# Side-chain swaps in a minibinder against MraZ

The target was the transcriptional regulator MraZ from Eubacteriales, possibly a single domain of it, and the binder was a 64-residue minibinder.

Target sequence: MDNYLYGYRVHKLDAKSRIAIPSHMRSRLGEEFVASLGLGDFISLYPQDQWEELLNNVQNSKLPTEKKKKISMYLVSSADKVNLDSQGRLLISERLKDKVALAGEKEAVVFGNINHIEIWNKAKFEDQVASISKEEVIDIMDELNGIGI

Starting binder: GMTRIERLEAEIAKLTAMLPILMRKYIQARKSGGPEDKKRRLMRAIYYVRYALWKTEEALKAAQ

Computed backbone of the complex, before any changes:
């Protein structure tokens, strides 16, 4: 588990648009990592190796060339190499804050998603979870346990 | 019957047990190029369980 980004925290977004990254996630991110718009209504933080893998996967996908170009432009045009400060905080750019509805917010969700971190507007994350029924979670758990026989 | 604290602790234990199962299967599906629908369902379950776990842990802290 130490090699994966996981966990859920609600952290303060301070007046200078900085947010603490949970300490157990920091070593996996590395000294420099990539912040970009995610493939959803969130900011993604990618360790460098995971950023490179993402771009390679898009290029090597079976998607039409036009769709590959659109996805790559979306990811790359919003991407910056970033660092944490000495207190483990990330400075979120105004452009990224605006794109994911974090402008004016006092807090954000920091969610570890295996190979990247997602930073969400809290209400939007809660809306995402509210769209997920307990029954669909039970259904996938039953499938994983083989109860479908 | 069970107290509120005992019910919250039982729910935390249940959610905690579900999470590594979901994460392992999601990682396997990502690495193997598994069906997009299954990967989506697994990720949605992970969102649900992690939020529910956080919310239940907060409720337990408040009850203590």
């Amino acid at each position: 588990m130490d090699n994966y980004l996981y966990g859920y925290r609600v952290h303060k977004l301070d007046a200078k648009s900085r947010i603490a990254i949970p300490s157990h996630m920091r070593s996996r991110l590395g000294e420099e990592f990539v912040a970009s718009l995610g493939l959803g209504d969130f900011i993604s933080l990618y360790p460098q190796d995971q950023w490179e893998e993402l771009l390679n996967n898009v290029q090597n996908s079976k998607l039409p060339t036009e769709k590959k170009k659109k996805i790559s432009m979306y990811l790359v045009s919003s991407a910056d190499k970033v660092n944490l400060d000495s207190q483990g905080r990330l400075l979120i750019s105004e452009r990224l804050k605006d794109k994911v509805a974090l402008a004016g917010e006092k807090e954000a969700v920091v969610f570890g998603n295996i190979n990247h971190i997602e930073i969400w507007n809290k209400a939007k994350f809660e809306d995402q979870v509210a769209s997920i029924s307990k029954e669909e979670v039970i259904d996938i758990m039953d499938e994983l346990n083989g109860i479908g026989i | 019957g069970m107290t509120r604290i005992e019910r919250l602790e039982a729910e935390i234990a249940k959610l905690t047990a579900m999470l590594p199962i979901l994460m392992r299967k999601y990682i396997q599906a990502r690495k193997s190029g598994g069906p997009e629908d299954k990967k989506r369902r697994l990720m949605r379950a992970i969102y649900y369980v992690r939020y529910a776990l956080w919310k239940t842990e907060e409720a337990l802290k408040a009850a203590q």

All structures and binding outcomes described here were computed rather than measured.

## The site

In the starting model, two binder helices met the target. Helix 1 lay against target M141 and L144 on one side and target M1, Y4, Y6 and I114 on the other. Helix 2 ran from target I140, V137 and I132 across an aromatic surface formed by F111, W120, F125 and Y8. Along the way, it made polar contacts with the target glutamates E118, E126, E136 and E143.

Each round applied one or two swaps to the best design so far and was compared with that design. Swaps always refer to binder residues.

## Round 1: K25M and I27L

In silico, K25M with I27L lowered affinity sharply. Binder K25 had rested against target L144, and I27 against target Y4 and I114. The variant could not be placed reliably on the target, so its contacts were unknown. Both replacements looked reasonable for hydrophobic neighbours, and neither could be blamed alone. The starting design stayed.

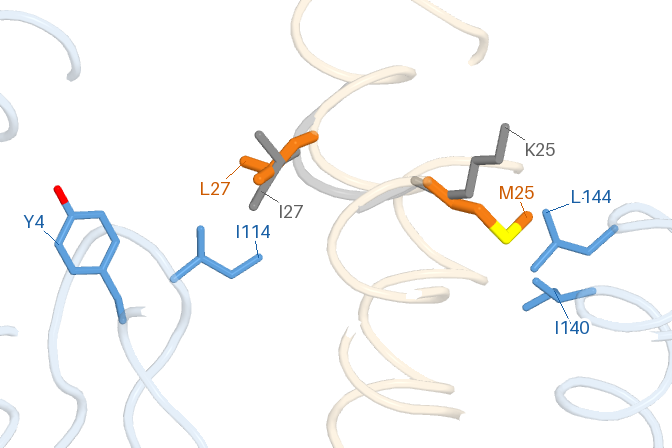
The K25M and I27L swaps near target Y4, I114, I140 and L144, with old side chains in gray, new ones in orange and target residues in blue. In every panel, a dashed line is a polar contact in that particular model; the description keeps to bonds found in a majority of the models.

## Round 2: Y47S

For Y47S, the prediction was greatly weakened binding. Binder Y47 had nestled among target F111, W120, F125 and Q128 while hydrogen-bonding to target E118. With serine, no dependable complex emerged. Serine keeps a hydroxyl but is far shorter, so it probably could neither fill the space nor reach the glutamate.

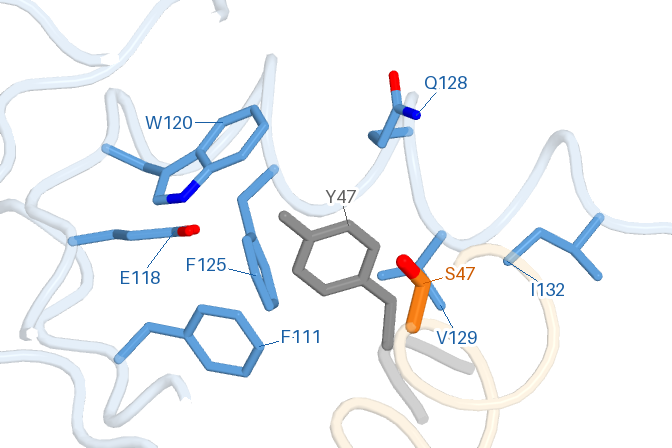
Y47S with target F111, E118, W120, F125 and Q128.

## Round 3: I27D

The predicted affinity with I27D exceeded that of the starting design. Aspartate kept the isoleucine's contacts with target Y4 and I114 and added a hydrogen bond to Y4. A tyrosine offers a polar group as well as a ring, and the gain plausibly came from adding a polar interaction without giving up contact. I27D was carried forward.

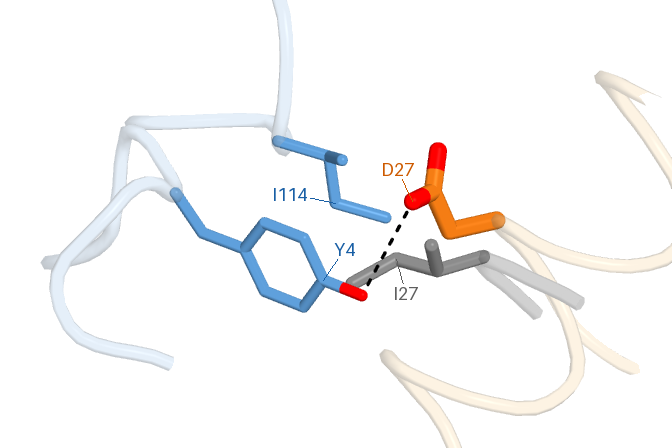
I27D beside target Y4 and I114.

## Round 4: M23E

What M23E produced in the model was weaker binding. In the best design so far, binder M23 touched target M1, Y4 and I114. Glutamate kept the last two but lost M1. A flexible nonpolar chain probably suited this largely hydrophobic patch better than a carboxylate, which is costly to shield from water. Methionine stayed.

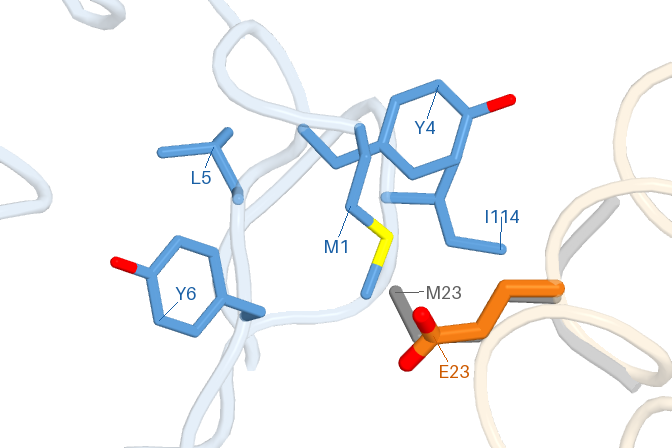
M23E among target M1, Y4, Y6 and I114.

## Round 5: A45L

The computed binding outlook for A45L was strongly negative. Binder A45 had sat directly against target V137, and the leucine variant had no trustworthy placement. An interface alanine can mark a spot where two surfaces approach closely, and here leucine's extra bulk may have held them apart.

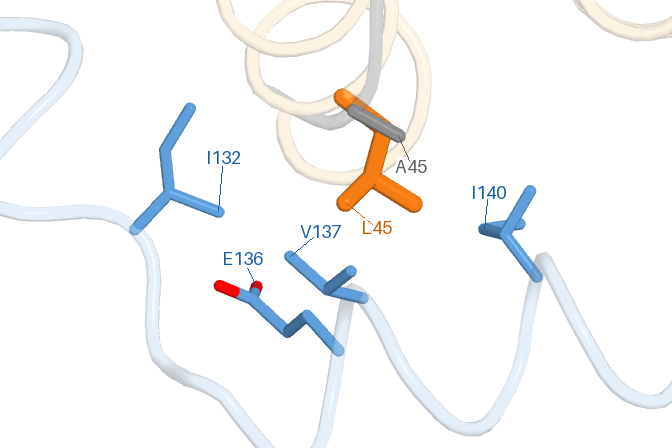
A45L facing target I132, E136, V137 and I140.

## Round 6: R24I

Adding R24I was predicted to leave binding about the same. Binder R24 had only grazed target Y4, whereas isoleucine leaned on target M1. Chain ends are often mobile, which may be why this new contact brought no clear benefit. The swap was not kept.

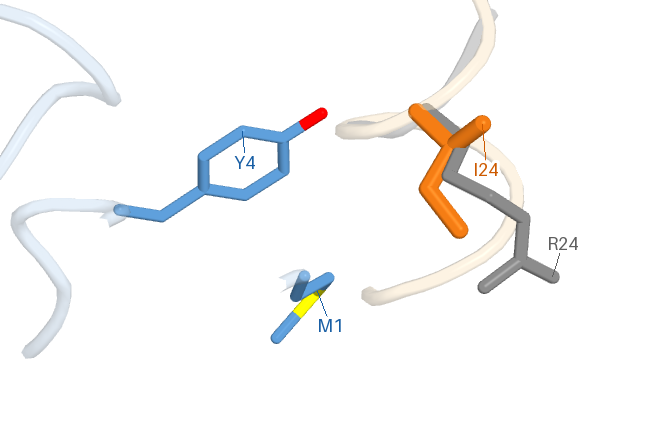
R24I near target M1 and Y4.

## Round 7: K14F and Y51Q

In silico, K14F with Y51Q reduced affinity by a wide margin. Binder K14 had been close to the like charge of target K134. Binder Y51 had contacted target Y8, F125 and V129 and hydrogen-bonded to target E126. The variant gave no reliable binding arrangement. Losing the tyrosine ring may have outweighed any relief of charge repulsion, but neither swap was tried separately.

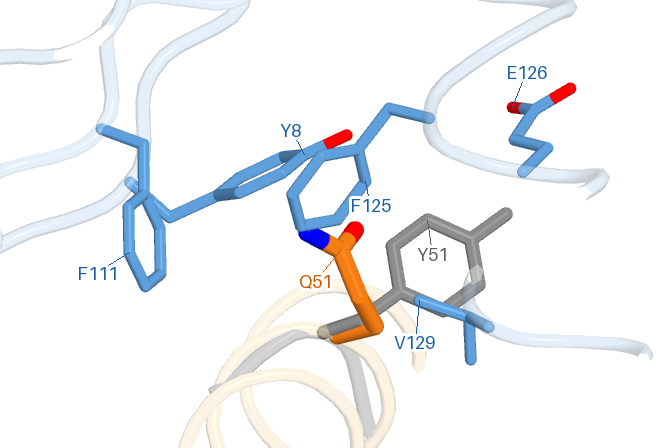
Y51Q, with the variant laid onto the earlier design's pose, near target Y8, F125, E126 and V129.

## Round 8: R41Q

For R41Q, the computed verdict was weaker binding than the best design so far. Binder R41 had lain along target I140 and formed a salt bridge with target E143. The shorter, neutral glutamine lost the bridge and only brushed I140. Binder K38 paired with E143 instead, but apparently did not replace the arginine's combination of charge and packing.

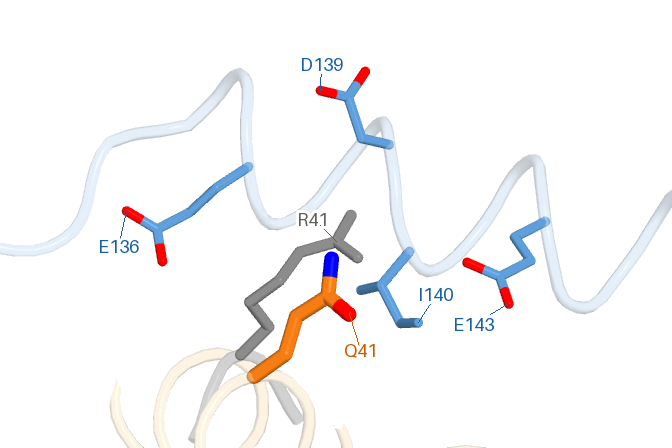
R41Q with target E136, D139, I140 and E143.

## Round 9: P20Y and D27F

The modelled affinity with P20Y and D27F trailed far behind that of the best design so far. Phenylalanine still met target Y4 and I114 but lacked the aspartate's hydrogen bond. Tyrosine hardly reached target M1, which the proline had contacted, and binder M23 lost M1 too. A new hydrogen bond from binder R30 to target N115 did not compensate. The losses echoed rounds 3 and 4, although each swap's share remained unknown.

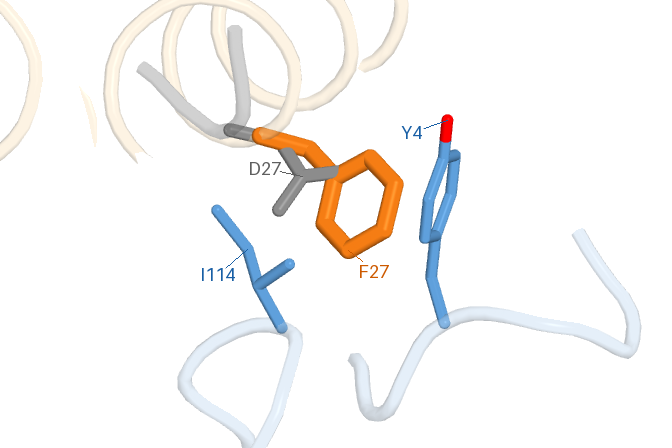
D27F beside target Y4 and I114.

## Round 10: Y47R

What Y47R produced was much weaker predicted binding. The tyrosine's fit among target F111, W120 and F125 gave way to a complex too uncertain to interpret. Arginine could in principle pair with target E118, but its charge was probably a poor match for the otherwise largely aromatic pocket.

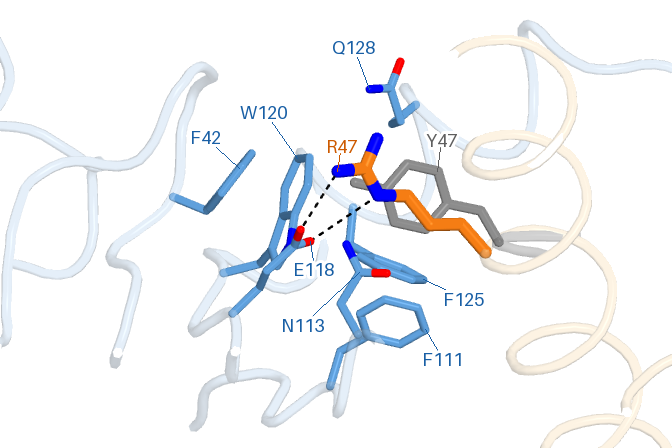
Y47R among target F42, F111, N113, E118, W120 and F125.

## Round 11: Y47M

The predicted outlook for Y47M was roughly neutral. Methionine lost the contact and hydrogen bond with target E118 but kept target F111, W120, F125 and Q128, while binder M43 gained contact with F111. Read alongside serine and arginine, this suggested that hydrophobic filling mattered more here than the hydrogen bond. Tyrosine was retained.

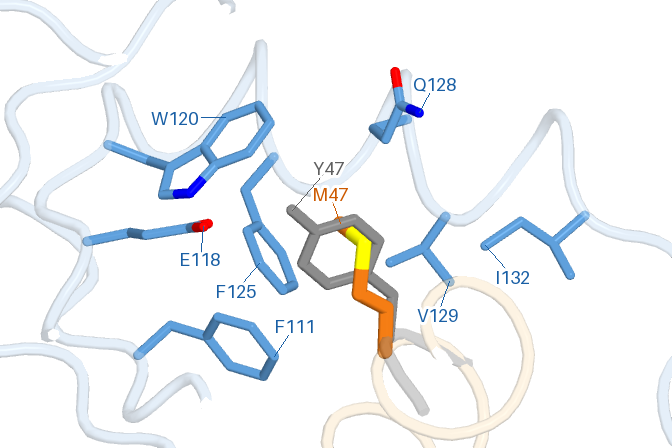
Y47M with target F111, E118, W120, F125 and Q128.

## Round 12: R44P

Adding R44P was expected to make binding far weaker. Binder R44 had hydrogen-bonded to the backbone of target S131, lain against target I132 and formed a salt bridge with target E136. The proline variant could not be positioned with confidence. Proline cannot supply those polar contacts, and without a backbone amide hydrogen it may also have distorted helix 2.

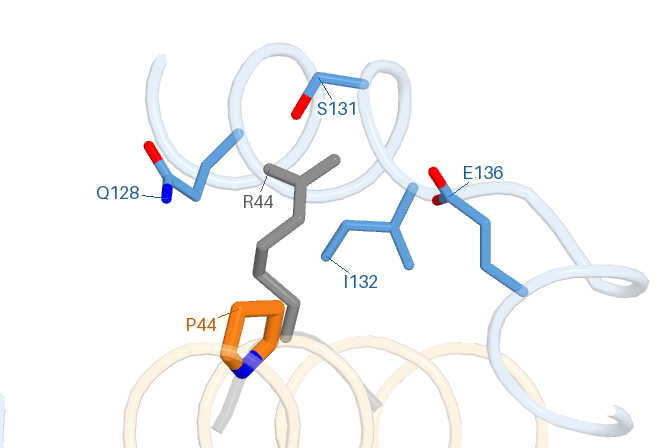
R44P near target Q128, S131, I132 and E136.

## Round 13: R44A and Y48I

In silico, R44A with Y48I cut affinity severely. Alanine removed the side chain that had reached target S131, I132 and E136, and isoleucine replaced a ring spanning target I132, K134 and V137. No credible complex resulted. Since alanine favors helices, lost contacts seemed a likelier cause than a broken helix, though the two swaps could not be separated.

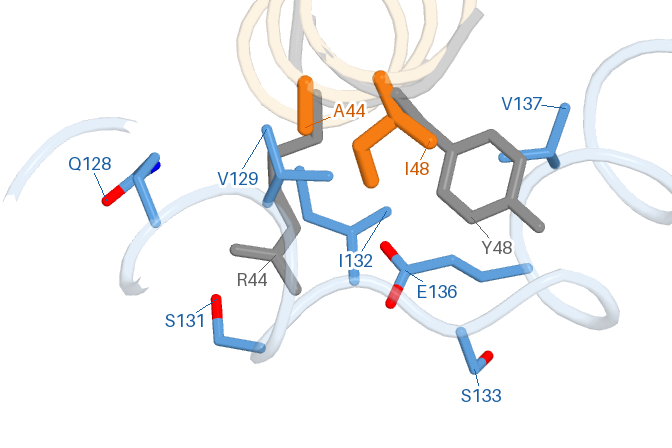
R44A and Y48I, with the variant laid onto the earlier design's pose, near target S131, I132, E136 and V137.

## Round 14: I21V

For I21V, the prediction was essentially unchanged binding. Binder I21 had pressed against target M141, while the smaller valine only skimmed target M141 and L144. Binder M18 and L22 also lay against M141, which may have made the missing methyl group dispensable. Isoleucine stayed.

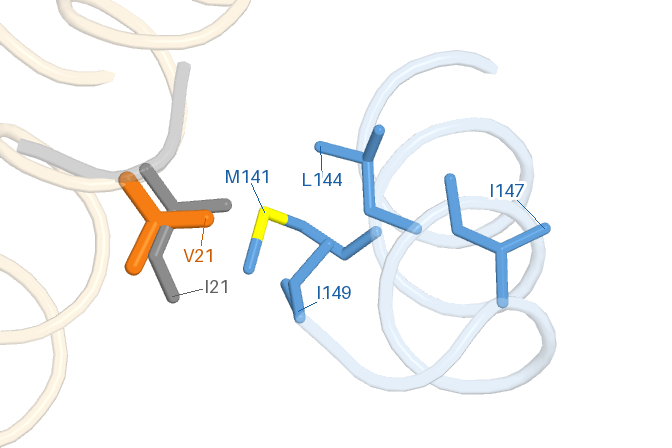
I21V near target M141, L144, I147 and I149.

## Round 15: M18I and D27W

The computed affinity with M18I and D27W fell far below that of the best design so far. Binder M18 had contacted target M141, and D27 had hydrogen-bonded to target Y4. The new contacts could not be established. Tryptophan may have been too bulky, or branched isoleucine a poor substitute for flexible methionine, and either could account for the result.

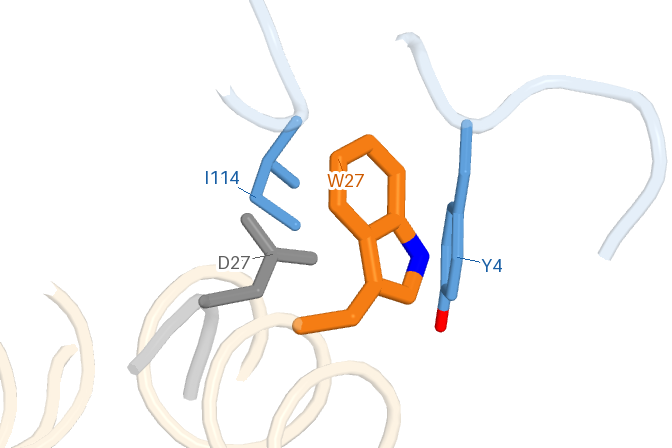
D27W beside target Y4 and I114.

## Round 16: M43N

What M43N produced was tighter predicted binding. Methionine had made only glancing contact with target N113, whereas asparagine hydrogen-bonded to it. Amides can both donate and accept hydrogen bonds, so the polar match probably helped. Elsewhere, binder L42 gained contact with target L144, and binder Y47 fitted less closely against target E118. M43N was carried forward with I27D.

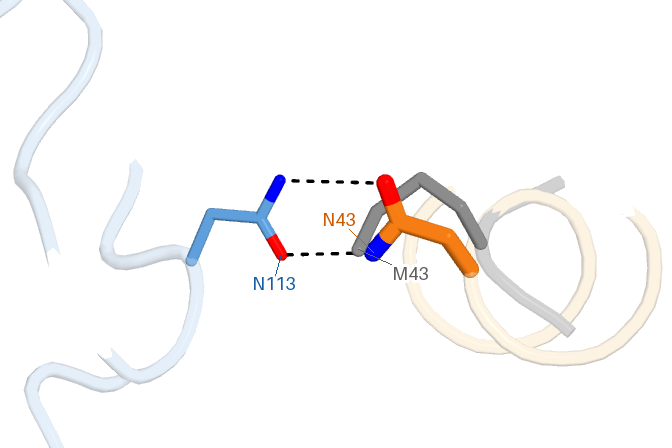
M43N facing target N113.

## Round 17: R24V and R50S

The modelled outlook for R24V with R50S was positive, ahead of the best design so far. Valine, like the arginine before it, only grazed target Y4. Binder R50 had touched target G7, Y8 and F111, and serine kept only F111, while binder I46 gained contact with target I114. Removing a long side chain may have let helix 2 settle, but the contacts did not clearly explain the gain, and neither swap was isolated. Both were kept.

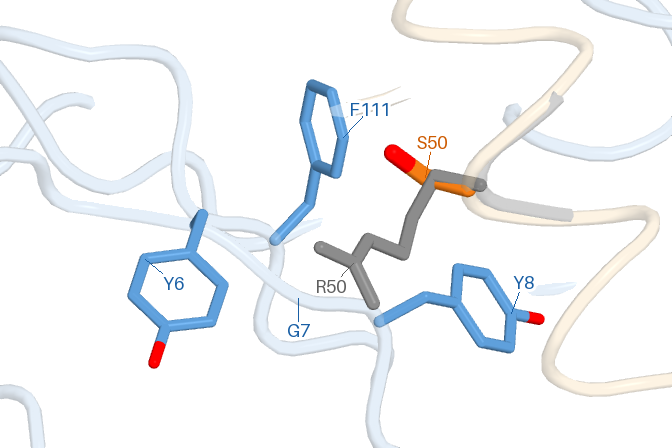
R50S near target Y6, G7, Y8 and F111.

## The design with R24V, I27D, M43N and R50S

The round 17 variant ranked highest overall. Its predicted binding was far better than that of the start, and its interface was modelled with confidence.

Final binder: GMTRIERLEAEIAKLTAMLPILMVKYDQARKSGGPEDKKRRLNRAIYYVSYALWKTEEALKAAQ

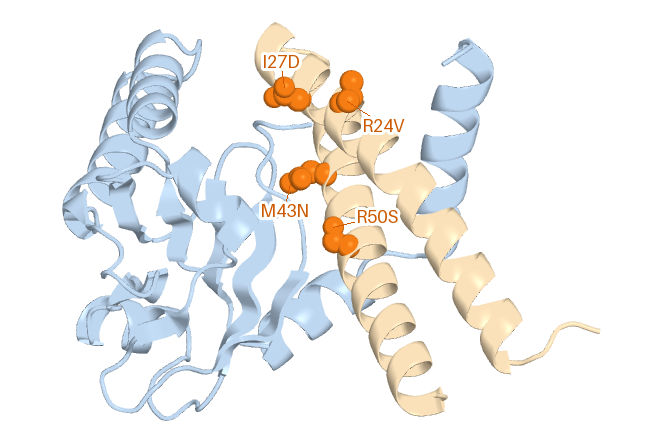
The whole final complex, with the target in pale blue, the binder in pale orange and the side chains changed by R24V, I27D, M43N and R50S as orange spheres.

## What MraZ wants from a binder

The predictions favored a large, uncharged side chain at binder position 47, either tyrosine or methionine, against target F111, W120 and F125. Nearby on helix 2, they favored a small alanine at 45 against target V137 and arginine at 41 to reach target E143. Binder R44, Y48 and Y51 also appeared to carry the interface, although that evidence came from a proline swap and from paired swaps.

Short polar residues were favored where the target offered a hydrogen-bond partner: aspartate at binder position 27 for target Y4, and asparagine at 43 for target N113. Binder position 23 did better with methionine than with glutamate. Positions 21 and 24 tolerated the aliphatic replacements tried, and serine at 50 was favored together with valine at 24.

On the binder, the predictions argued against serine or arginine at 47, added bulk at 45, proline at 44 and glutamine at 41. Leucine, phenylalanine and tryptophan at 27 also warranted caution, since each appeared in a pair of swaps predicted to bind far more weakly.